The target is hydrogenase maturation factor HypA from a Chloroflexota bacterium.

Target sequence: MHEGALTEDLFEHVLIHAKEANARRVARVKVTIGALSDATPDSIKFYFDALAPGTLAEGAALEFESAPGLAHCVACNKDVEIDELYAACPDCGAFPLKVTRGNGVYLSSLEVETDEAKHEHIHK

Starting nanobody, numbered sequentially along the chain: QVQLVESGGGSVQAGGSLRLSCAASGVISSFLSMGWFRQAPGKQREFVAAIDNRRGRTYYADSVKGRFTITRDNAKNTMYLQMDSLKPEDTAVYYCNADRSLPGDEVQDYWGQGTQVTVSS

The two are predicted to dock like this:
């Protein structure tokens, strides 16, 4: 998925949640980037900052965190962390395990200001 | 919708070569990865080769290393599998596979219809 499109989806979710909270302004946006994603904090920030002027999210601070890539190992009957798209199971050596998670970019939490001059923290 | 269409299968004598193609309805660089699996009669489908579309890293099953090469051509929106030094045990239906990242941190896979490869001794 193209990083611009990922950021537009993220941005839309930020605005939806901010409006549901009756926010006057979005102060902070916490973004999770999957460890296997081709997205970077710099690229997401670049596109987000292009979308934000004139909206509730103008001037919002972006914070980034990562989540591990995961694949399911049938032999071990559990999810394991992987660092590449086709991996050997670190516990049993089964190959290939295909990625199941950790490739996305999504909103983790949102901090907004309301007309009552208070910050509210919204977990996604 | 994503559609994957294989071509290039056929019959060849042992030691010969074939090149499989997988044409996609979407831009192939937008997939997380693309690859090939195969299924011989009476056997489970097995991994053959794959490419990480972001970094270009390639992966091969031990049974095909040094003989098969996976490549992509973004201008033609096509992935290829060059198969050299073919052996009778390479006889199978070959399936193109692609994975795409979906919103919500999900991965969706797509499969082609398959193309038959037959290697005579």
């Amino acid at each position: 998925m193209h990083e611009g499109a990922l950021t537009e989806d993220l941005f839309e979710h930020v605005l939806i949640h901010a409006k549901e909270a009756n926010a006057r302004r979005v102060a902070r946006v916490k973004v999770t980037i999957g460890a296997l994603s081709d997205a970077t904090p710099d690229s997401i920030k670049f596109y987000f900052d292009a979308l934000a002027p004139g909206t509730l999210a103008e001037g919002a601070a972006l914070e980034f965190e990562s989540a591990p890539g995961l694949a399911h190992c049938v032999a071990c009957n559990k999810d394991v962390e992987i660092d590449e798209l086709y991996a050997a199971c670190p516990d049993c050596g089964a190959f290939p395990l295909k990625v199941t998670r950790g490739n996305g970019v999504y909103l983790s939490s949102l901090e907004v200001e309301t007309d009552e001059a208070k910050h509210e923290h919204i977990h996604k | 919708q994503v559609q994957l269409v294989e071509s290039g299968g056929g019959s060849v004598q042992a030691g010969g070569s074939l090149r499989l193609s997988c044409a996609a309805s979407g831009v192939i660089s937008s997939f997380l990865s693309m690859g090939w699996f195969r299924q011989a009669p009476g056997k489970q489908r097995e991994f053959v080769a794959a490419i990480d579309n972001r970094r270009g890293r390639t992966y091969y099953a031990d049974s095909v290393k040094g003989r098969f090469t996976i490549t992509r051509d973004n201008a033609k929106n096509t992935m290829y599998l060059q198969m050299d030094s073919l052996k009778p045990e390479d006889t199978a239906v070959y399936y193109c596979n692609a994975d795409r990242s979906l919103p919500g941190d999900e991965v969706q896979d797509y499969w082609g219809q398959g193309t038959q490869v037959t290697v005579s001794s």

All structures and outcomes here were computed rather than measured, and real binding may differ.

The first variant combined R54→Y in CDR2 with D109→Y in CDR3. R54 had grazed the target's L36, S37, D38 and N103, and D109 its K98. Predicted binding worsened greatly, so the starting design remained the running best. No reliable pose emerged to show which mutation was responsible.

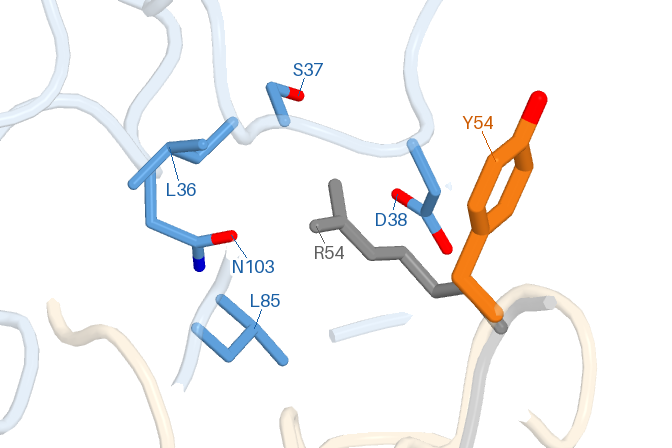
R54→Y overlaid on the earlier pose near target L36, S37 and D38, with the old side chain gray, the new orange and target residues blue. Throughout, dashed lines are the polar contacts of just the one model drawn; the discussion ignores those that don't recur across predictions.

Y59→H replaced a CDR2 tyrosine that lay against the target's E84 and Y86. With this mutation, the complex was expected to be far less stable. The model could not place the binder confidently; perhaps the smaller, more polar ring covered that loop poorly.

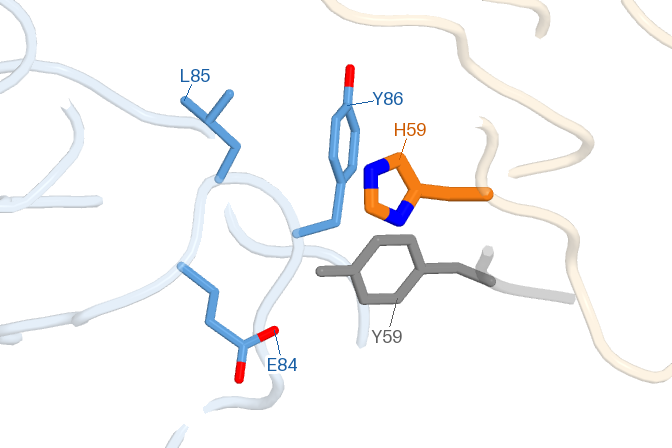
Y59→H beside target E84, L85 and Y86.

L32→K altered a CDR1 leucine resting on the target's L85 and N103. Against the running best, the prediction was worse. Lysine reached target M1 and hydrogen-bonded to the N103 backbone, but left L85, while binder S33 stopped packing against target Y86. The long, charged chain may have fitted awkwardly.

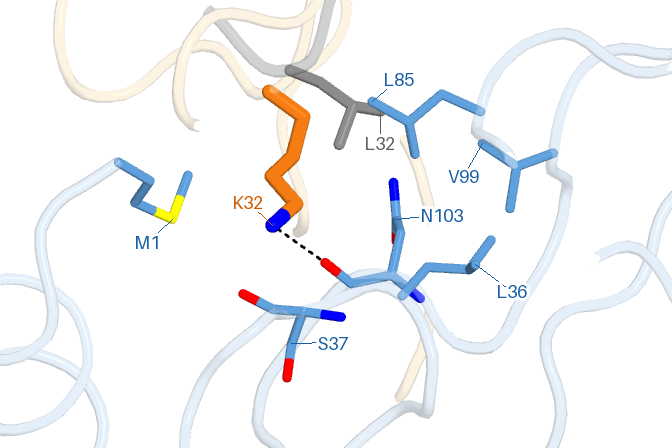
L32→K among target M1, L85 and N103.

D105→F and V107→Y came together in CDR3. D105 had a salt bridge to the target's R101, packing with Y106 and hydrogen bonds to the backbone of G102 to G104; V107 only brushed target V99 and T100. The modelled interaction was weakened, and the pose was uncertain. Phenylalanine could not have supplied those polar bonds, though tyrosine may also have interfered.

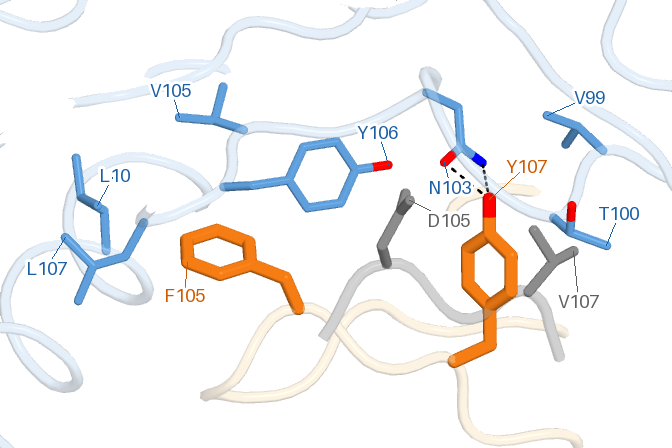
D105→F and V107→Y near target V99, T100 and Y106.

R55→K changed a CDR2 residue with no lasting target contact. Predicted binding held about level, and the mutation was not kept. Lysine just reached the target's D38, so the exchange preserved the charge and apparently added little.

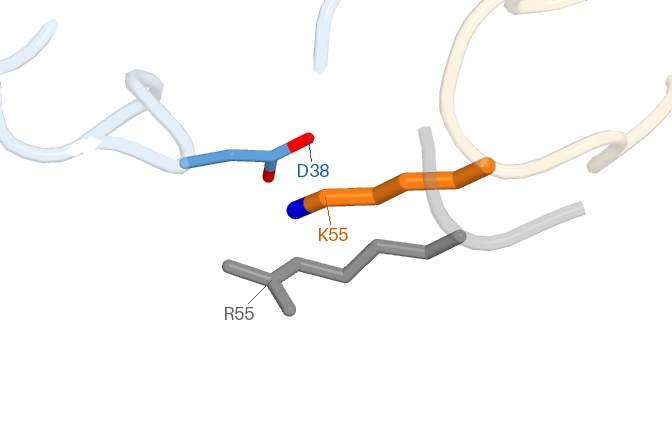
R55→K near target D38.

G104→T added a side chain at a CDR3 position that had no regular contact with the target. The complex was predicted to be more stable, and this variant became the running best. Threonine lightly touched target H13 and Y106. Elsewhere, binder R54 gained a hydrogen bond to target H2 and a salt bridge to D38, while binder D105 lost its bond to the target's G102 backbone. The branched residue may have restrained the loop and adjusted how the binder sat.

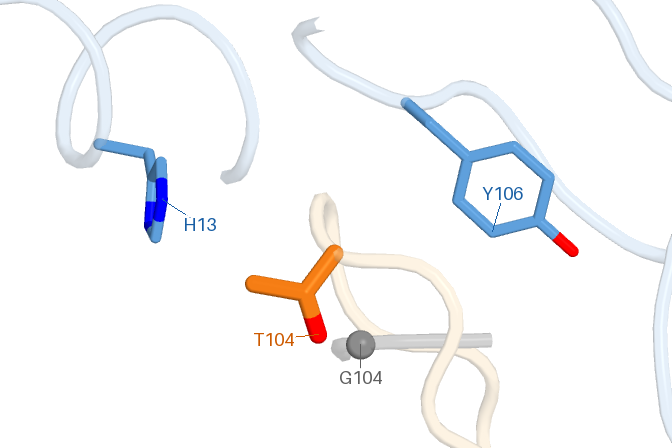
G104→T beside target H13 and Y106.

L32→S shortened the CDR1 leucine, which now leaned only on the target's N103. The computed result surpassed the running best, and serine was carried forward. Its hydroxyl offered a hydrogen bond to N103. Since lysine had also bonded to that residue, small size probably mattered alongside polarity.

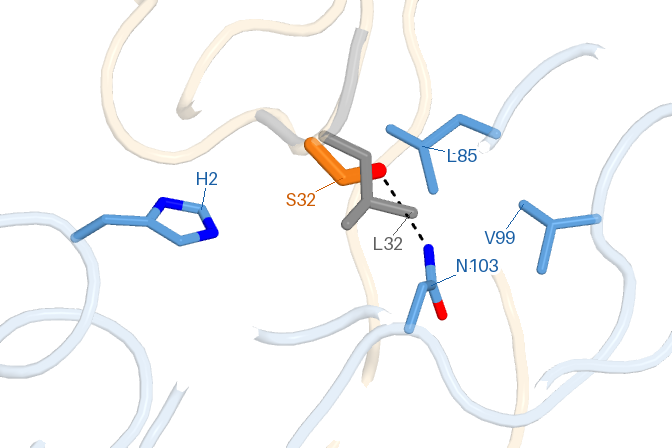
L32→S near target L85 and N103.

R55→E was paired with S101→Q in CDR3. By now, R55 formed a salt bridge with the target's D38 and a hydrogen bond to the L36 backbone, while S101 lay against target N103. The predicted interaction was greatly weakened. Glutamate held no contact, binder R54 lost its packing with target H2, and glutamine pressed against target N103 and G104. Repulsion from D38 and crowding by glutamine were both plausible causes.

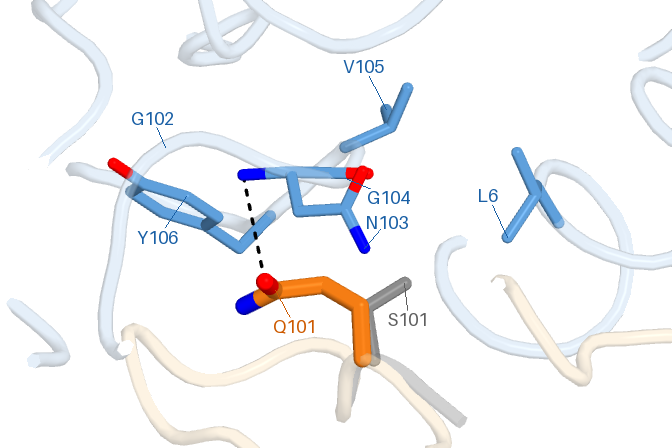
S101→Q near target N103 and G104.

D105→E lengthened the acid that paired with the target's R101 and touched its Y106. Binding was expected to stay about the same, and the running best stood. Glutamate preserved those contacts, suggesting that either length could deliver the charge. Nearby, binder D109 gained a salt bridge to target K98, while binder V107 came away from target T100.

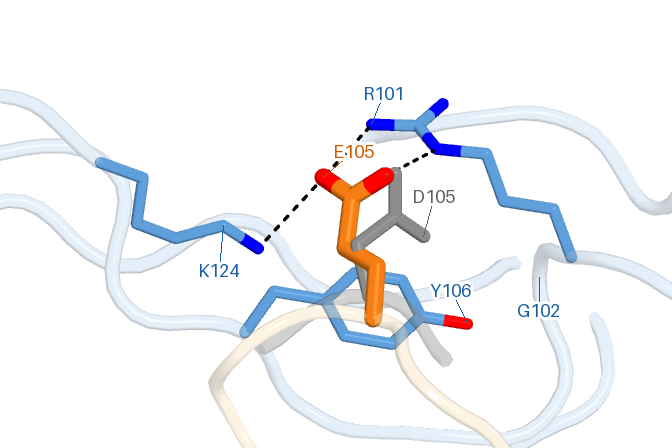
D105→E beside target R101 and Y106.

L102→I and D105→L were tried together in CDR3. L102 had skimmed the target's V105 and Y106, and D105 still engaged R101 and Y106. The modelled complex was less stable. Isoleucine made only glancing contacts. Leucine packed against target T32, A67, R101 and Y106, but the salt bridge vanished, as did the hydrogen bonds from binder S33 to target Y86 and binder N97 to target K98. The added packing seemingly could not repay these losses.

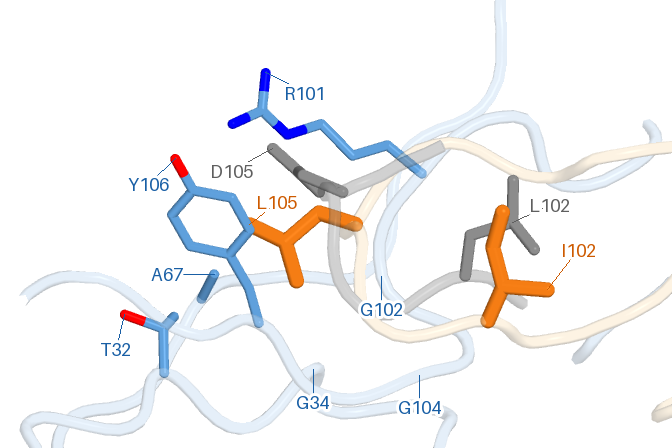
D105→L and L102→I, with target T32, A67, R101 and Y106.

S29→Y in CDR1 accompanied N97→Y in CDR3. S29 had no persistent contact, whereas N97 hydrogen-bonded to the target's K98. The pair outperformed the running best in the prediction, and both were retained. Y97 kept the hydrogen bond and also packed against K98, which gained a salt bridge from binder D109; Y29 remained clear of the target. A ring lying along lysine's hydrocarbon stem was the likelier explanation, though neither mutation was tested alone.

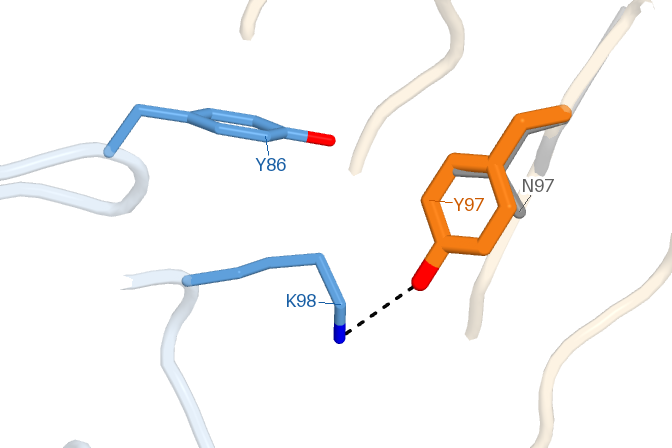
N97→Y beside target Y86 and K98.

S33→R in CDR1 was combined with T104→K. S33 had packed against and hydrogen-bonded to the target's Y86, and T104 now rested on its H13. The computed interaction was severely weakened, with no dependable pose. Either long, positive side chain could have overfilled a site occupied by a small residue.

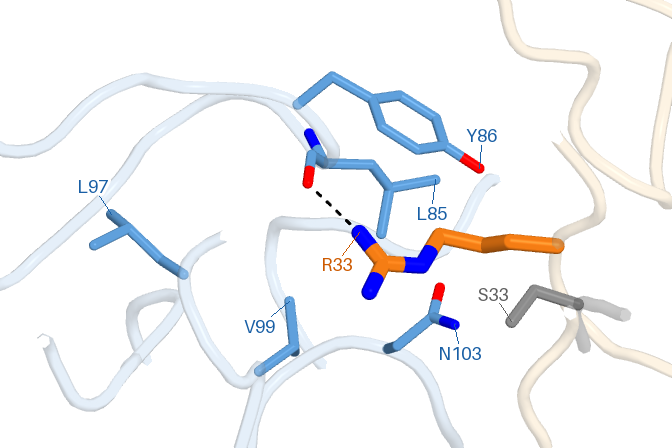
S33→R near target L85, Y86 and N103.

T104→A trimmed the threonine that sat against the target's H13. Predicted binding worsened sharply. Alanine scarcely reached H13, and the distant salt bridge between binder R54 and target D38 disappeared. That bridge had arrived with threonine, which supported the idea that this position influenced the whole pose.

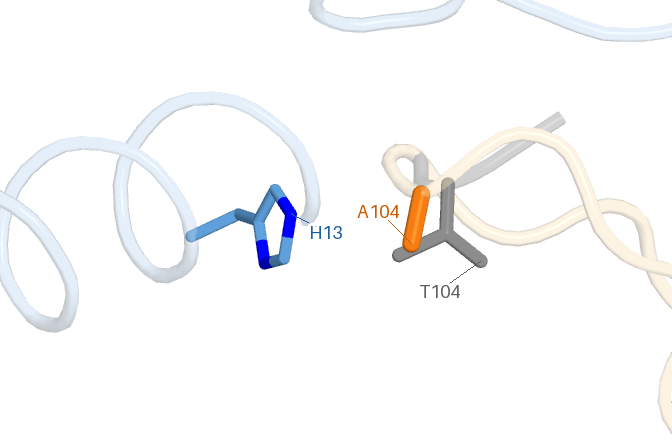
T104→A beside target H13.

S101→A was joined with D105→E. S101 had touched the target's N103, while D105 had a salt bridge to R101 and both packing and a hydrogen bond with Y106. The complex was expected to be more stable, and both mutations entered the running best. Alanine still met N103, and glutamate kept the bridge and packing without the hydrogen bond. D105→E alone had been neutral in an earlier design, hinting that alanine helped, but the contacts did not explain the gain.

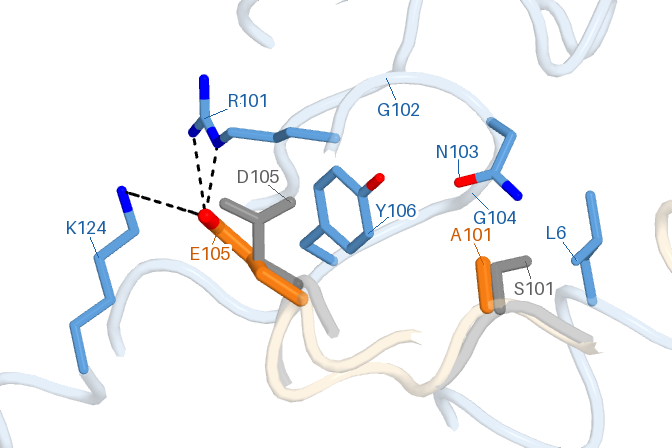
D105→E and S101→A near target R101, N103 and Y106.

Y59→D removed the ring that lay across the target's E84 and Y86. The prediction fell far below the running best. Aspartate touched target Y86 and F95 but not E84, and framework residue F47 of the binder lost contact with Y86. As with histidine, losing tyrosine's broad surface probably hurt, perhaps compounded here by repulsion from E84.

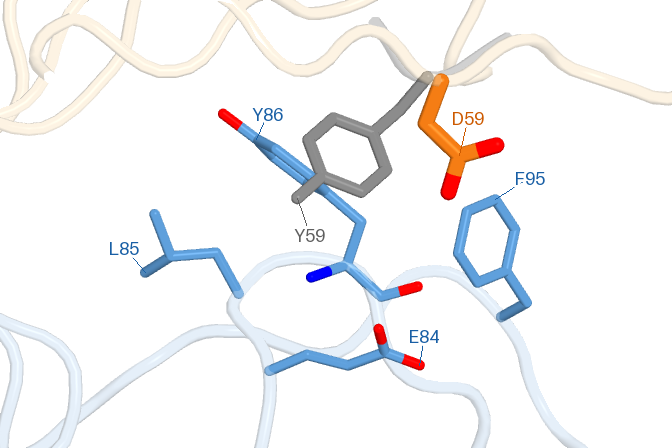
Y59→D among target E84, Y86 and F95.

R54→K and Y59→K were introduced together. R54 now touched the target's H2, hydrogen-bonded to the backbone of L36 and S37, and formed a salt bridge with D38; Y59 still covered E84 and Y86. The modelled interaction was much weakened. K54 merely touched D38, K59 shifted from E84 to F95, and binder R57 lost its salt bridge to E84. Lysine apparently replaced neither arginine's spread of hydrogen-bond donors nor tyrosine's ring, although the two effects were not separated.

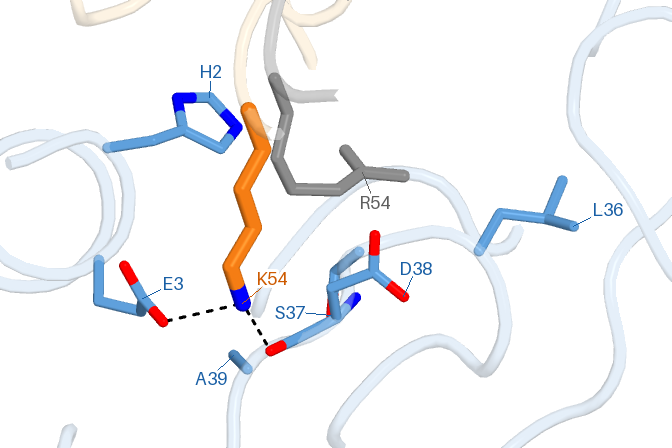
R54→K near target H2, L36, S37 and D38.

The best design overall carried S29→Y, L32→S, N97→Y, S101→A, G104→T and D105→E. It was predicted to bind far better than the starting nanobody, with a confidently modelled interface.

Final sequence: QVQLVESGGGSVQAGGSLRLSCAASGVIYSFSSMGWFRQAPGKQREFVAAIDNRRGRTYYADSVKGRFTITRDNAKNTMYLQMDSLKPEDTAVYYCYADRALPTEEVQDYWGQGTQVTVSS

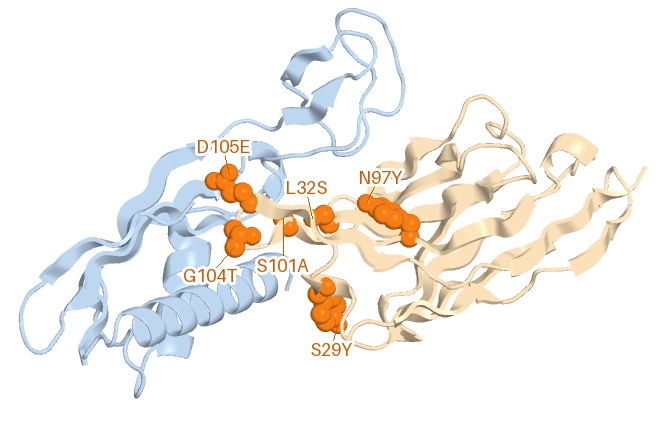
The final complex, with the target pale blue, the binder pale orange and mutated side chains as orange spheres.

The predictions favored a binder that surrounded the target's Y86 with aromatic F47 and Y59 and small S33 and A50. Around that patch, they favored complementary charges: binder R54 and R55 at target D38, R57 at E84, R100 at D9, D99 at K98, and either acid at position 105 facing target R101. The preferred design also placed Y97 against target K98, small residues at 32 and 101 beside target N103, and threonine at 104 against target H13, next to P103 on the same helix.

The clearest things to avoid, by these predictions, were replacing binder Y59, shrinking T104 and putting lysine at 32. On the weaker evidence of paired mutations, they also disfavored replacing R54, reversing the charge at 55, enlarging residues 33 or 101, and trading the acid at 105 for a hydrophobic side chain.